Interviewer: A histidine on a strand of our target, a putative MobA-like protein from Hyphomicrobiales, lies where two loops of a nanobody meet.

The target sequence is: MNPSSITVAAIILAAGRATRMRDHGHKLLAKFDGVPLIRRTVSIAMASRSSSVTVVTGYRRDDIENSIDGMGAHIVHNPNFSVGIGSSIVAGFSGSHVKSAAGAIIMLADMPKLETEHLNRLIAVFRENNGRSIVRAVSGSSPGHPVILPSTFYERVIALNGDFGARQIMDKSKGDTIEVDIGNAAIRDVDTPEAIIAAGGLLDQEASQTEL

The starting nanobody is: QVQLQESGGGLVQPGGSLRLSCAASGFTFSGYAMSWVRQAPGEGREWVSYIVWVGGRKYYADSVKGRFTIARDNVKNTLYLLMDSLKSDDTAVYYCARIRRITRYDELELEYDVWGQGTQVTVSS

Structure prediction before any mutation:
């Protein structure tokens, strides 16, 4: 089997609420070097060796979708985003371009340290294992994101429909999971205005200044 | 001003070939996904092919797979459509379009925010 024929579809989870941001706007619209975080994350995935890029939207979908205009990523809206992250993962599996891939790399949209070479490293490890094992980014002993799920897990994740199902499958597969250490990029997310600023971002000024 | 200008259309016999070009100006061409769309007489617009700005991803409608090739030159700001094995059903005005957004997971719904003027392709038997 030629490892380069083993394809990995990218799924970017961008549907969740940002309740810890309080009145300081949506975390995914905060700017890093002048670019909204969601657009930066999509750009990283688009430049990777993934076979396709799908962005799952939910909360404030119009604002998120507008921020990635022109990029050519596929957009899937999850109207059930309040159910939990697992419903967004299931929504991300819905397209034929994802279903036909040998695996899916699941990315959180709020990880500002993530870079294209991290994705390519995970994809390379997945291909070297013939697409058989879950590949998970870690920081030392701390499990993190992104995660590549082999396509053999898609139906089980869909049938369980939610966070509980996806977490249960990953816990049962822990001994068969390949870990890739990408340092703090695997664990550094931004959920608060303070975390965004500490990571080098600028808050969404329109939400914090115009209306309040 | 953002502009797209197609060229390269014409009259061709069935089985023939054409190369369409689309010159882009007024925007950072290399940052946008681009599409070819055609409209046959009396019909709606039909998506033909699109190409993303990075990673080499190209997509084709089933009606043109294996016969048409989309390409881009980001240095010359030009989009191409290489059409081989042309059929009478390929007769249409061909438009270059800039993709704003791609939605829906099973069916591709492409939204476009800039259109060219179109170039006529006629395949006459």
């Amino acid at each position: 089997m030629n490892p380069s024929s083993i394809t990995v579809a990218a799924i970017i989870l961008a549907a969740g609420r940002a309740t810890r941001m309080r009145d300081h706007g949506h975390k995914l619209l905060a700017k890093f070097d002048g670019v909204p975080l969601i657009r930066r994350t999509v750009s990283i995935a688009m430049a990777s060796r993934s076979s396709s890029v799908t962005v799952v939207t939910g909360y404030r979908r119009d604002d998120i979708e507008n921020s990635i205009d022109g990029m050519g990523a596929h957009i899937v809206h999850n109207p059930n985003f309040s159910v939990g992250i697992g419903s967004s993962i299931v929504a991300g599996f819905s397209g034929s371009h994802v279903k036909s891939a040998a695996g899916a790399i699941i990315m959180l949209a709020d990880m500002p340290k993530l870079e294209t070479e991290h994705l390519n490293r995970l994809i390379a490890v997945f291909r070297e294992n013939n697409g058989r094992s879950i590949v998970r980014a870690v920081s030392g002993s701390s499990p993190g994101h992104p995660v590549i799920l082999p396509s053999t897990f898609y139906e089980r994740v869909i049938a369980l429909n939610g966070d509980f199902g996806a977490r249960q499958i990953m816990d049962k597969s822990k001994g068969d999971t390949i870990e890739v250490d990408i340092g703090n990029a695997a664990i550094r997310d931004v959920d608060t205005p303070e975390a965004i600023i500490a990571a080098g971002g600028l808050l969404d000024q329109e939400a914090s200044q115009t209306e309040l | 001003q953002v502009q797209l200008q197609e060229s390269g259309g014409g009259l061709v016999q069935p089985g023939g070939s054409l190369r369409l070009s689309c010159a882009a100006s007024g925007f950072t061409f290399s940052g946008y996904a681009m599409s070819w769309v055609r409209q046959a007489p009396g019909e709606g617009r039909e998506w033909v092919s699109y190409i993303v700005w990075v990673g080499g991803r190209k997509y084709y409608a089933d009606s043109v797979k294996g016969r048409f090739t989309i390409a881009r030159d980001n240095v010359k700001n030009t989009l191409y459509l290489l059409m081989d094995s042309l059929k009478s059903d390929d007769t249409a005005v061909y438009y270059c379009a800039r993709i704003r957004r791609i939605t829906r997971y099973d069916e591709l719904e492409l939204e476009y925010d800039v259109w060219g003027q179109g170039t006529q392709v006629t395949v006459s038997s």

How should we read the variants?

Designer: All structures and outcomes here come from computation, with nothing measured experimentally. Numbering runs sequentially along each chain, without an antibody scheme, and the histidine is target H74. Mutations are always in the binder, and each variant is compared with the baseline, the best design so far.

Interviewer: In CDR3, L108 rests against that histidine. What does L108F do?

Designer: It gives a predicted loss, with no reliable model of the complex. The rigid ring may fit less easily than leucine.

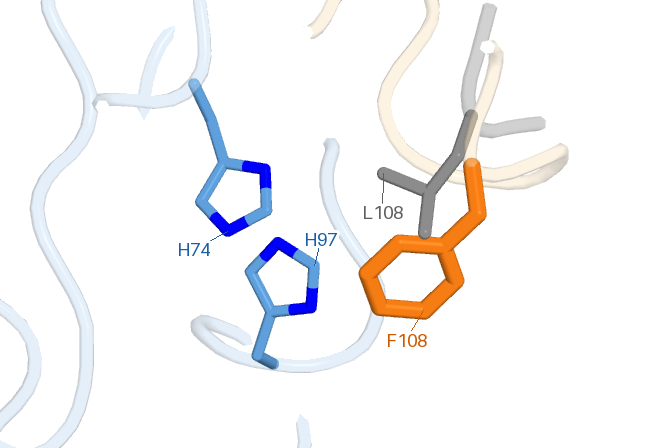
L108F near target H74 and H97, with the old side chain gray, the new one orange and target residues blue. Here and below, any dashes link polar atoms that lie close in one sampled model; only those that persist from model to model count as bonds in the text.

Interviewer: R57 in CDR2 hydrogen-bonds to target S50 and the backbone of M46, S50 and S51. What about R57N?

Designer: A loss is predicted, and the binder's placement is uncertain. Asparagine may suit this loop poorly, though no contacts are available to show why.

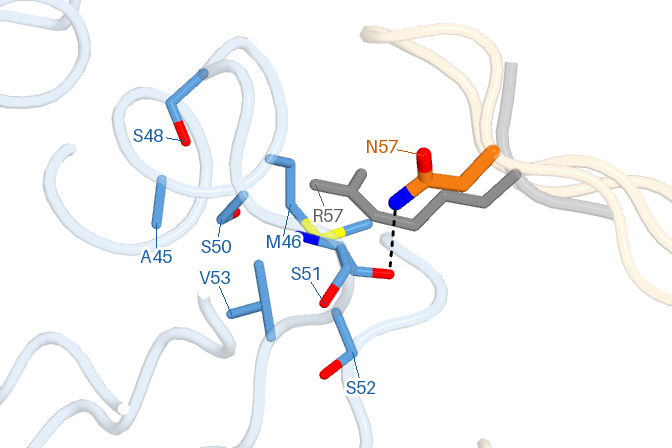
R57N beside target M46, S50 and S51.

Interviewer: I102 in CDR3 touches target G72 and H74 and pairs its backbone with I75. And I102P?

Designer: The predicted loss is large, and no dependable pose emerges. Proline lacks an amide hydrogen and restricts the backbone, so it probably disrupts pairing with the target strand.

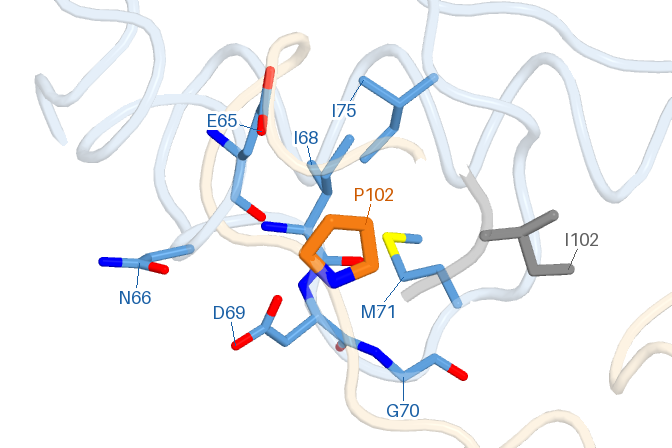
I102P laid onto the baseline pose, near target G70, M71 and I75.

Interviewer: Its neighbour T103 only grazes target I75. What happens with T103Y?

Designer: A large predicted gain makes this the baseline. Y103 lies against target E65 and I75 and hydrogen-bonds to E65. Tyrosine seems to span a gap that threonine cannot, covering nonpolar surface while offering its hydroxyl to the carboxylate.

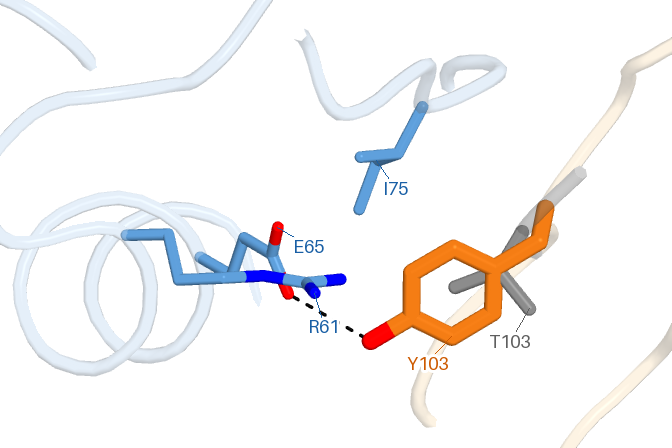
T103Y with target R61, E65 and I75.

Interviewer: R57 now bonds to target S50 and the backbone of M46, S48 and S50. How does R57V fare?

Designer: The prediction is essentially unchanged, so arginine stays. Valine makes no lasting target contact, while binder Y59 picks up target H74. Arginine's bonds look dispensable here, so their removal alone may not explain the asparagine result.

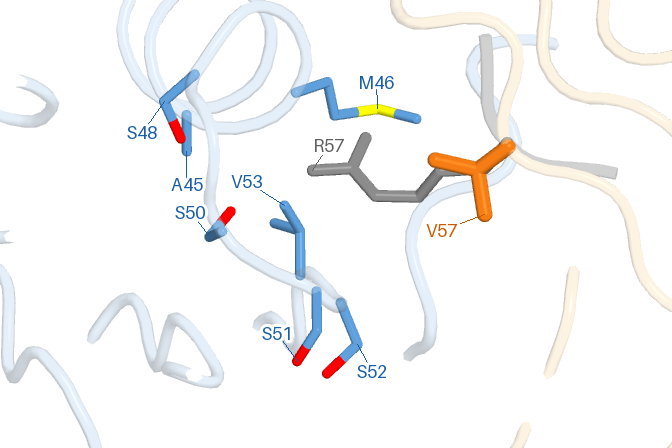
R57V beside target M46, S48 and S50.

Interviewer: G31 in CDR1 scarcely reaches target R39 and G70. What comes of G31T?

Designer: It brings a predicted gain and is carried forward. Threonine hardly touches them either. Elsewhere, binder V52 meets target G72, and binder R57 and Y105 bond to the backbone of target A45 and G95 respectively, while binder W53 loses its bond to target M71. Local contacts don't explain the gain; perhaps replacing glycine steadies the loop.

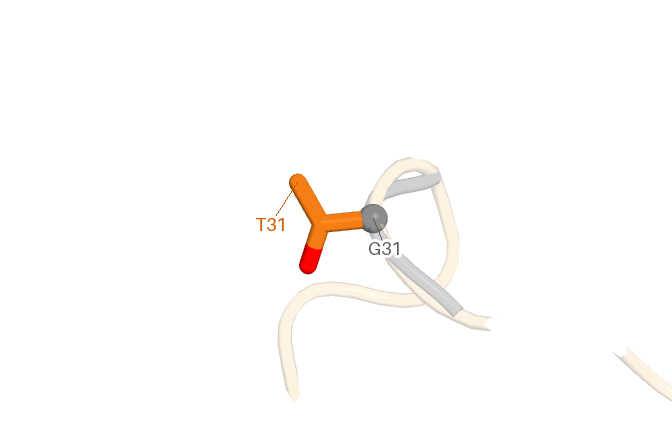
G31T, with no target residue close enough to draw.

Interviewer: Y50 in CDR2 hydrogen-bonds to target H74. What about Y50W?

Designer: That is a predicted loss. Tryptophan leans on H74 without the hydrogen bond. Binder W53 and R104 gain bonds, but Y105 and D106 lose theirs to the backbone of target G95 and S96. The histidine may prefer tyrosine's hydroxyl to extra bulk.

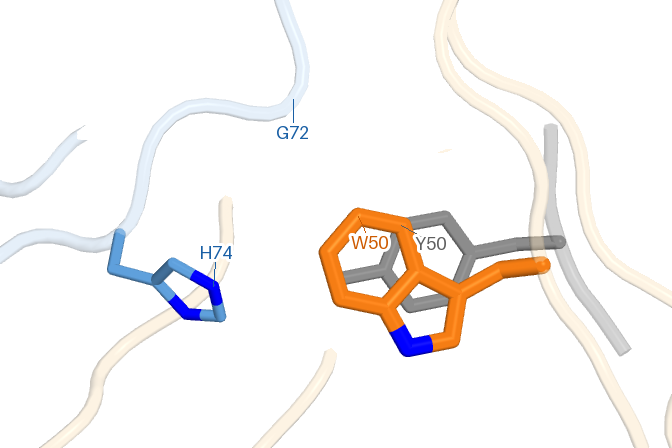
Y50W with target G72 and H74.

Interviewer: V54, also in CDR2, sits against M46 and A47 on a target helix. And V54Y?

Designer: It comes out about level, and valine remains. Tyrosine touches M46 and bonds to its backbone but gives up A47, plausibly an even trade.

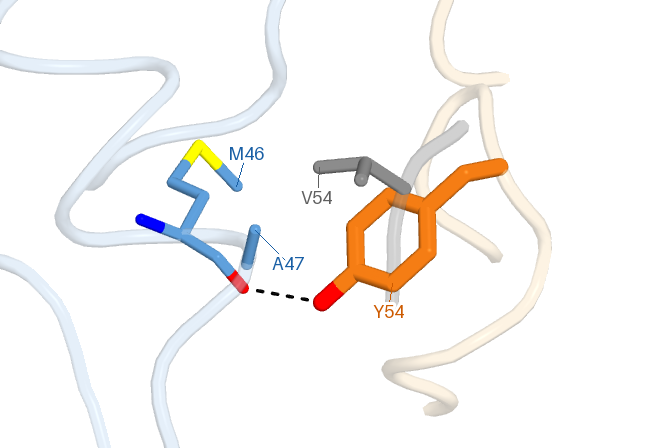
V54Y beside target M46 and A47.

Interviewer: Take V54I with I102V. The old residues touch target M46 and A47, and G72, H74 and I75, respectively.

Designer: Together they yield a predicted gain, and both join the baseline. Each keeps its contacts, including the backbone bond to I75. Binder Y50 gains packing and a hydrogen bond at target G72, and W53 regains its bond to target M71, while binder V52 and R57 each lose a contact. The interface may settle more snugly, but neither mutation can be credited alone.

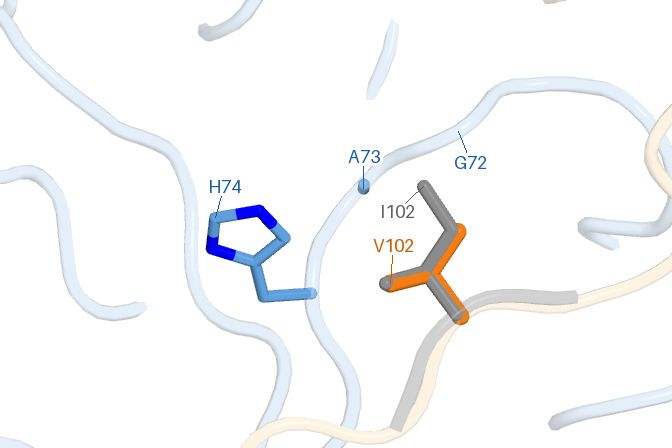
I102V with target G72, A73 and H74.

Interviewer: R104 in CDR3 lies against target H74 and H97, its backbone paired with I75. What does R104E change?

Designer: Little in the prediction, so it is not kept. Glutamate preserves the pairing and adds hydrogen bonds to target H74, S96 and H97, while binder W53 and D106 lose bonds to the target backbone. Those losses, or the cost of burying a charge, may cancel the benefit.

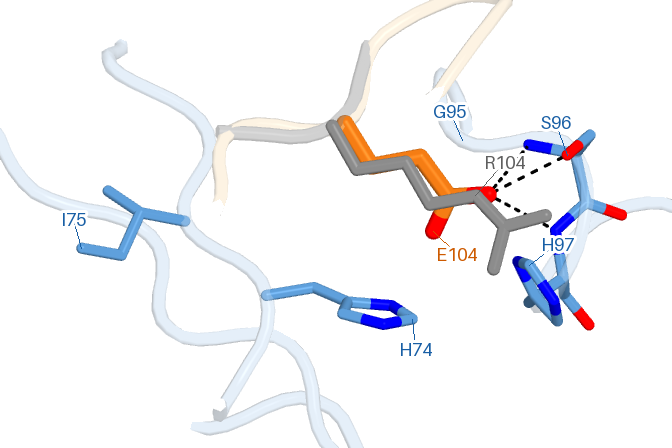
R104E among target H74, I75, S96 and H97.

Interviewer: And R57W? The arginine currently touches target M46 and bonds to it, S48, S50 and S51.

Designer: Neither gain nor loss is predicted, and the baseline holds. Tryptophan keeps the bond to the M46 backbone and spreads over target S50 through V53. Packing apparently substitutes for polar contacts.

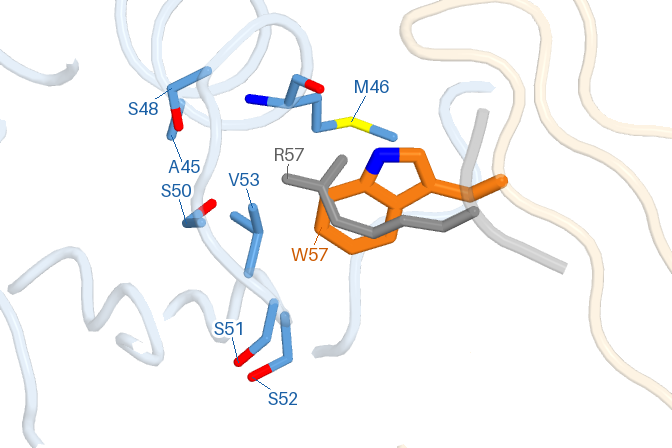
R57W beside target M46 and S50 through V53.

Interviewer: What about R104Y, replacing the arginine that contacts target H74, I75 and H97?

Designer: It is a predicted tie, so arginine stays. Tyrosine retains those contacts and bonds to target S96, while binder W53 and D106 again lose bonds. Positive, negative and aromatic residues fare alike, suggesting that the shared backbone pairing matters more than the side chain.

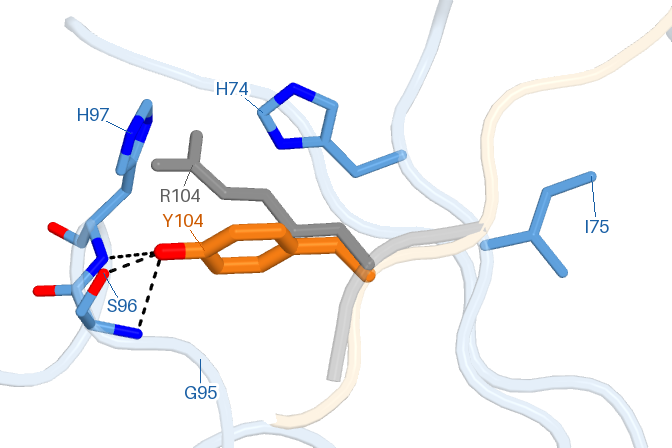
R104Y among target H74, I75, S96 and H97.

Interviewer: In CDR3, I99 just brushes target G70. R101 forms salt bridges with target E65 and D69, bonds to N66 and touches I75. What do I99T and R101Y do together?

Designer: They cause a large predicted loss, leaving no trustworthy pose. Removing the salt bridges is a plausible cause, though this pair cannot separate the two mutations.

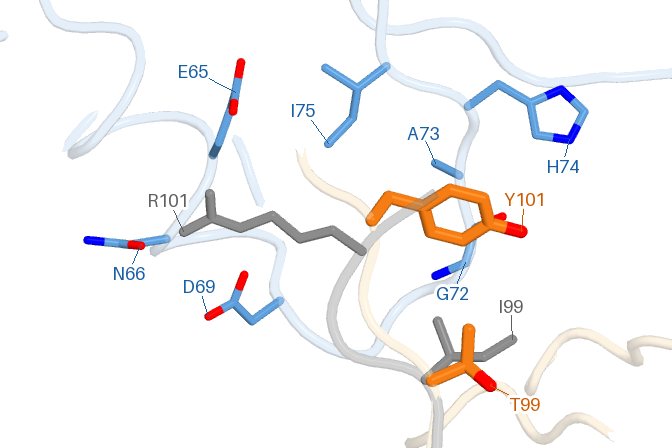
R101Y and I99T laid onto the baseline pose, near target E65, N66 and D69.

Interviewer: And R101Y alone, replacing the same salt-bridging arginine?

Designer: Again the predicted loss is large and the pose unresolved, so this mutation suffices without I99T. A neutral ring presumably cannot replace a positive charge between two acidic residues.

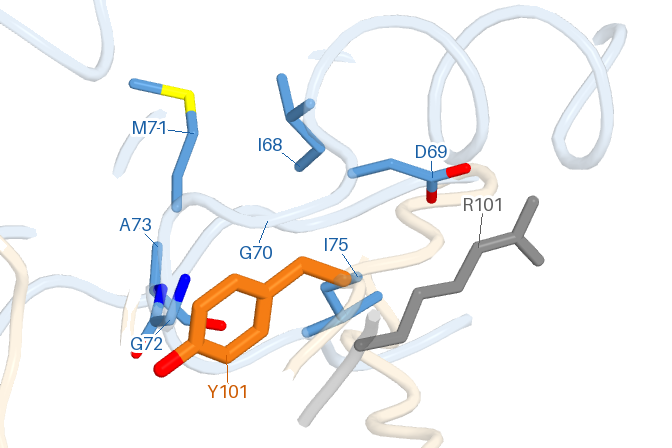
R101Y laid onto the baseline pose, near target D69, G70 and I75.

Interviewer: Y103 covers target E65 and I75 and hydrogen-bonds to E65. How does Y103I do?

Designer: It suffers a large predicted loss, and the binder cannot be placed confidently. Isoleucine, like the original threonine, is short and branched near the backbone, so both probably lack the reach of tyrosine's ring and hydroxyl.

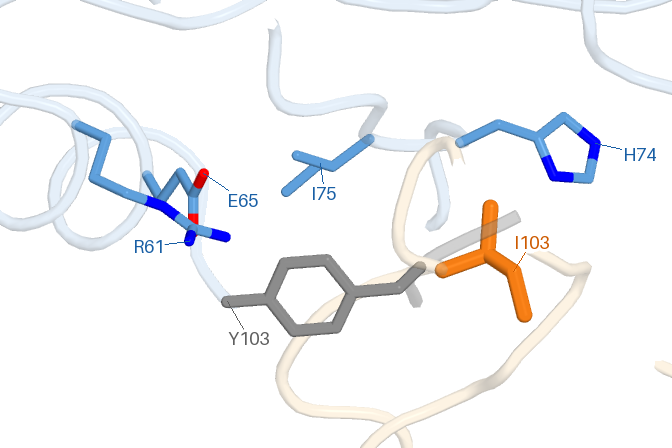
Y103I with target R61, E65, H74 and I75.

Interviewer: W53 in CDR2 rests on target M71 and bonds to its backbone. What follows from W53A?

Designer: A predicted gain, which sets a new baseline. Alanine still touches M71, now with a backbone-to-backbone hydrogen bond, and binder I54 reaches target S43. Removing the bulky ring may let the loop sit closer.

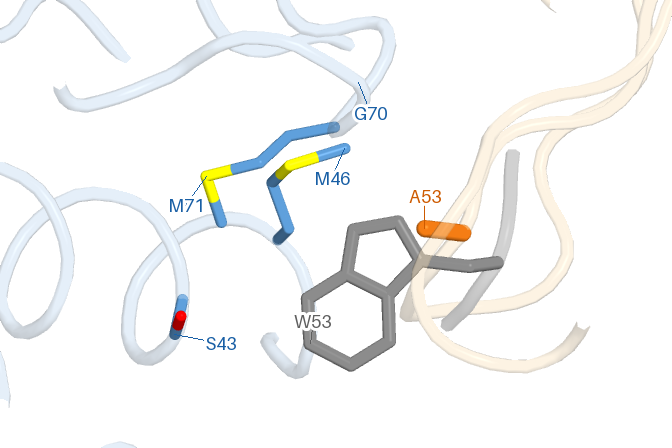
W53A near target S43, M46, G70 and M71.

Interviewer: G55 in CDR2 skims target M46, and D106 in CDR3 bonds to the side chain and backbone of target S96. What about G55N with D106Y?

Designer: The pair shows a predicted loss. N55 bonds to the M46 backbone, but Y106 finds no stable partner, binder A53 leaves target M71, and Y50 stops packing against target G72. Losing either glycine's flexibility or aspartate's bonds could be responsible.

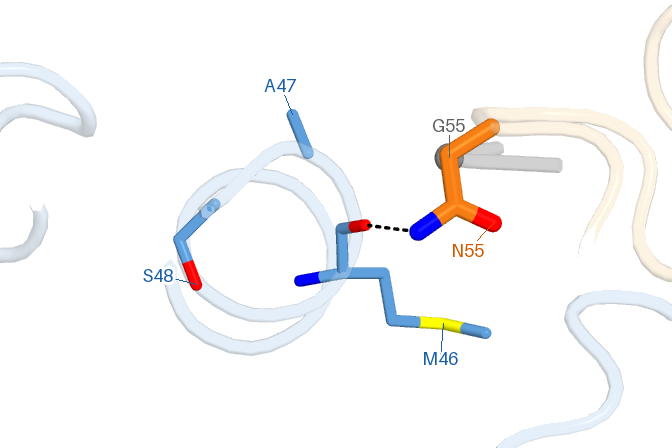
G55N beside target M46, A47 and S48.

Interviewer: Y32 in CDR1 lies on target G70, while R101 engages target E65, N66, D69 and I75. And Y32T with R101W?

Designer: A large loss is predicted, with no convincing pose. That fits the other variants lacking this arginine, although the contribution of Y32T is unknown.

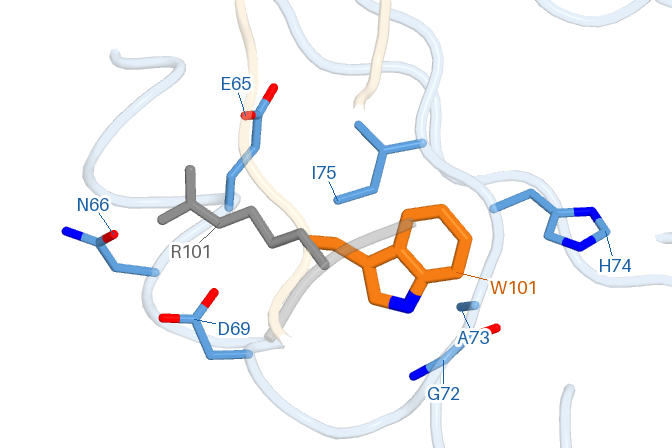
R101W laid onto the baseline pose, near target E65, N66, D69 and I75.

Interviewer: Which design comes out best overall?

Designer: The one carrying G31T, W53A, V54I, I102V and T103Y. It shows a large predicted gain over the start, with a confidently modelled interface.

Its sequence is: QVQLQESGGGLVQPGGSLRLSCAASGFTFSTYAMSWVRQAPGEGREWVSYIVAIGGRKYYADSVKGRFTIARDNVKNTLYLLMDSLKSDDTAVYYCARIRRVYRYDELELEYDVWGQGTQVTVSS

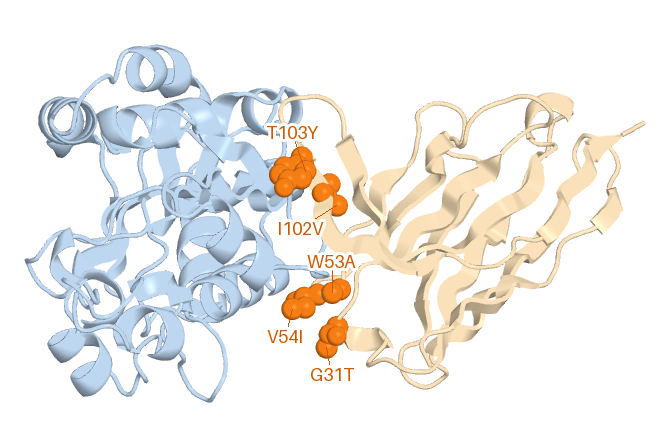
The final complex, with the target pale blue, the binder pale orange and side chains differing from the start as orange spheres.

Interviewer: What does this target want from a binder?

Designer: The predictions favor a CDR3 that pairs its backbone with target I75 through positions 102 and 104, with arginine at 101 facing target E65 and D69, and tyrosine at 103 covering E65 and I75. Around target H74, they favor binder Y50 and L108 over larger replacements. They also favor threonine at 31, a small residue at 53 and, as a pair, isoleucine at 54 with valine at 102. Positions 57 and 104 tolerate varied side chains.

They argue most strongly against proline at 102, aromatics at 101 and short branched residues at 103, and also against asparagine at 57 and combining G55N with D106Y.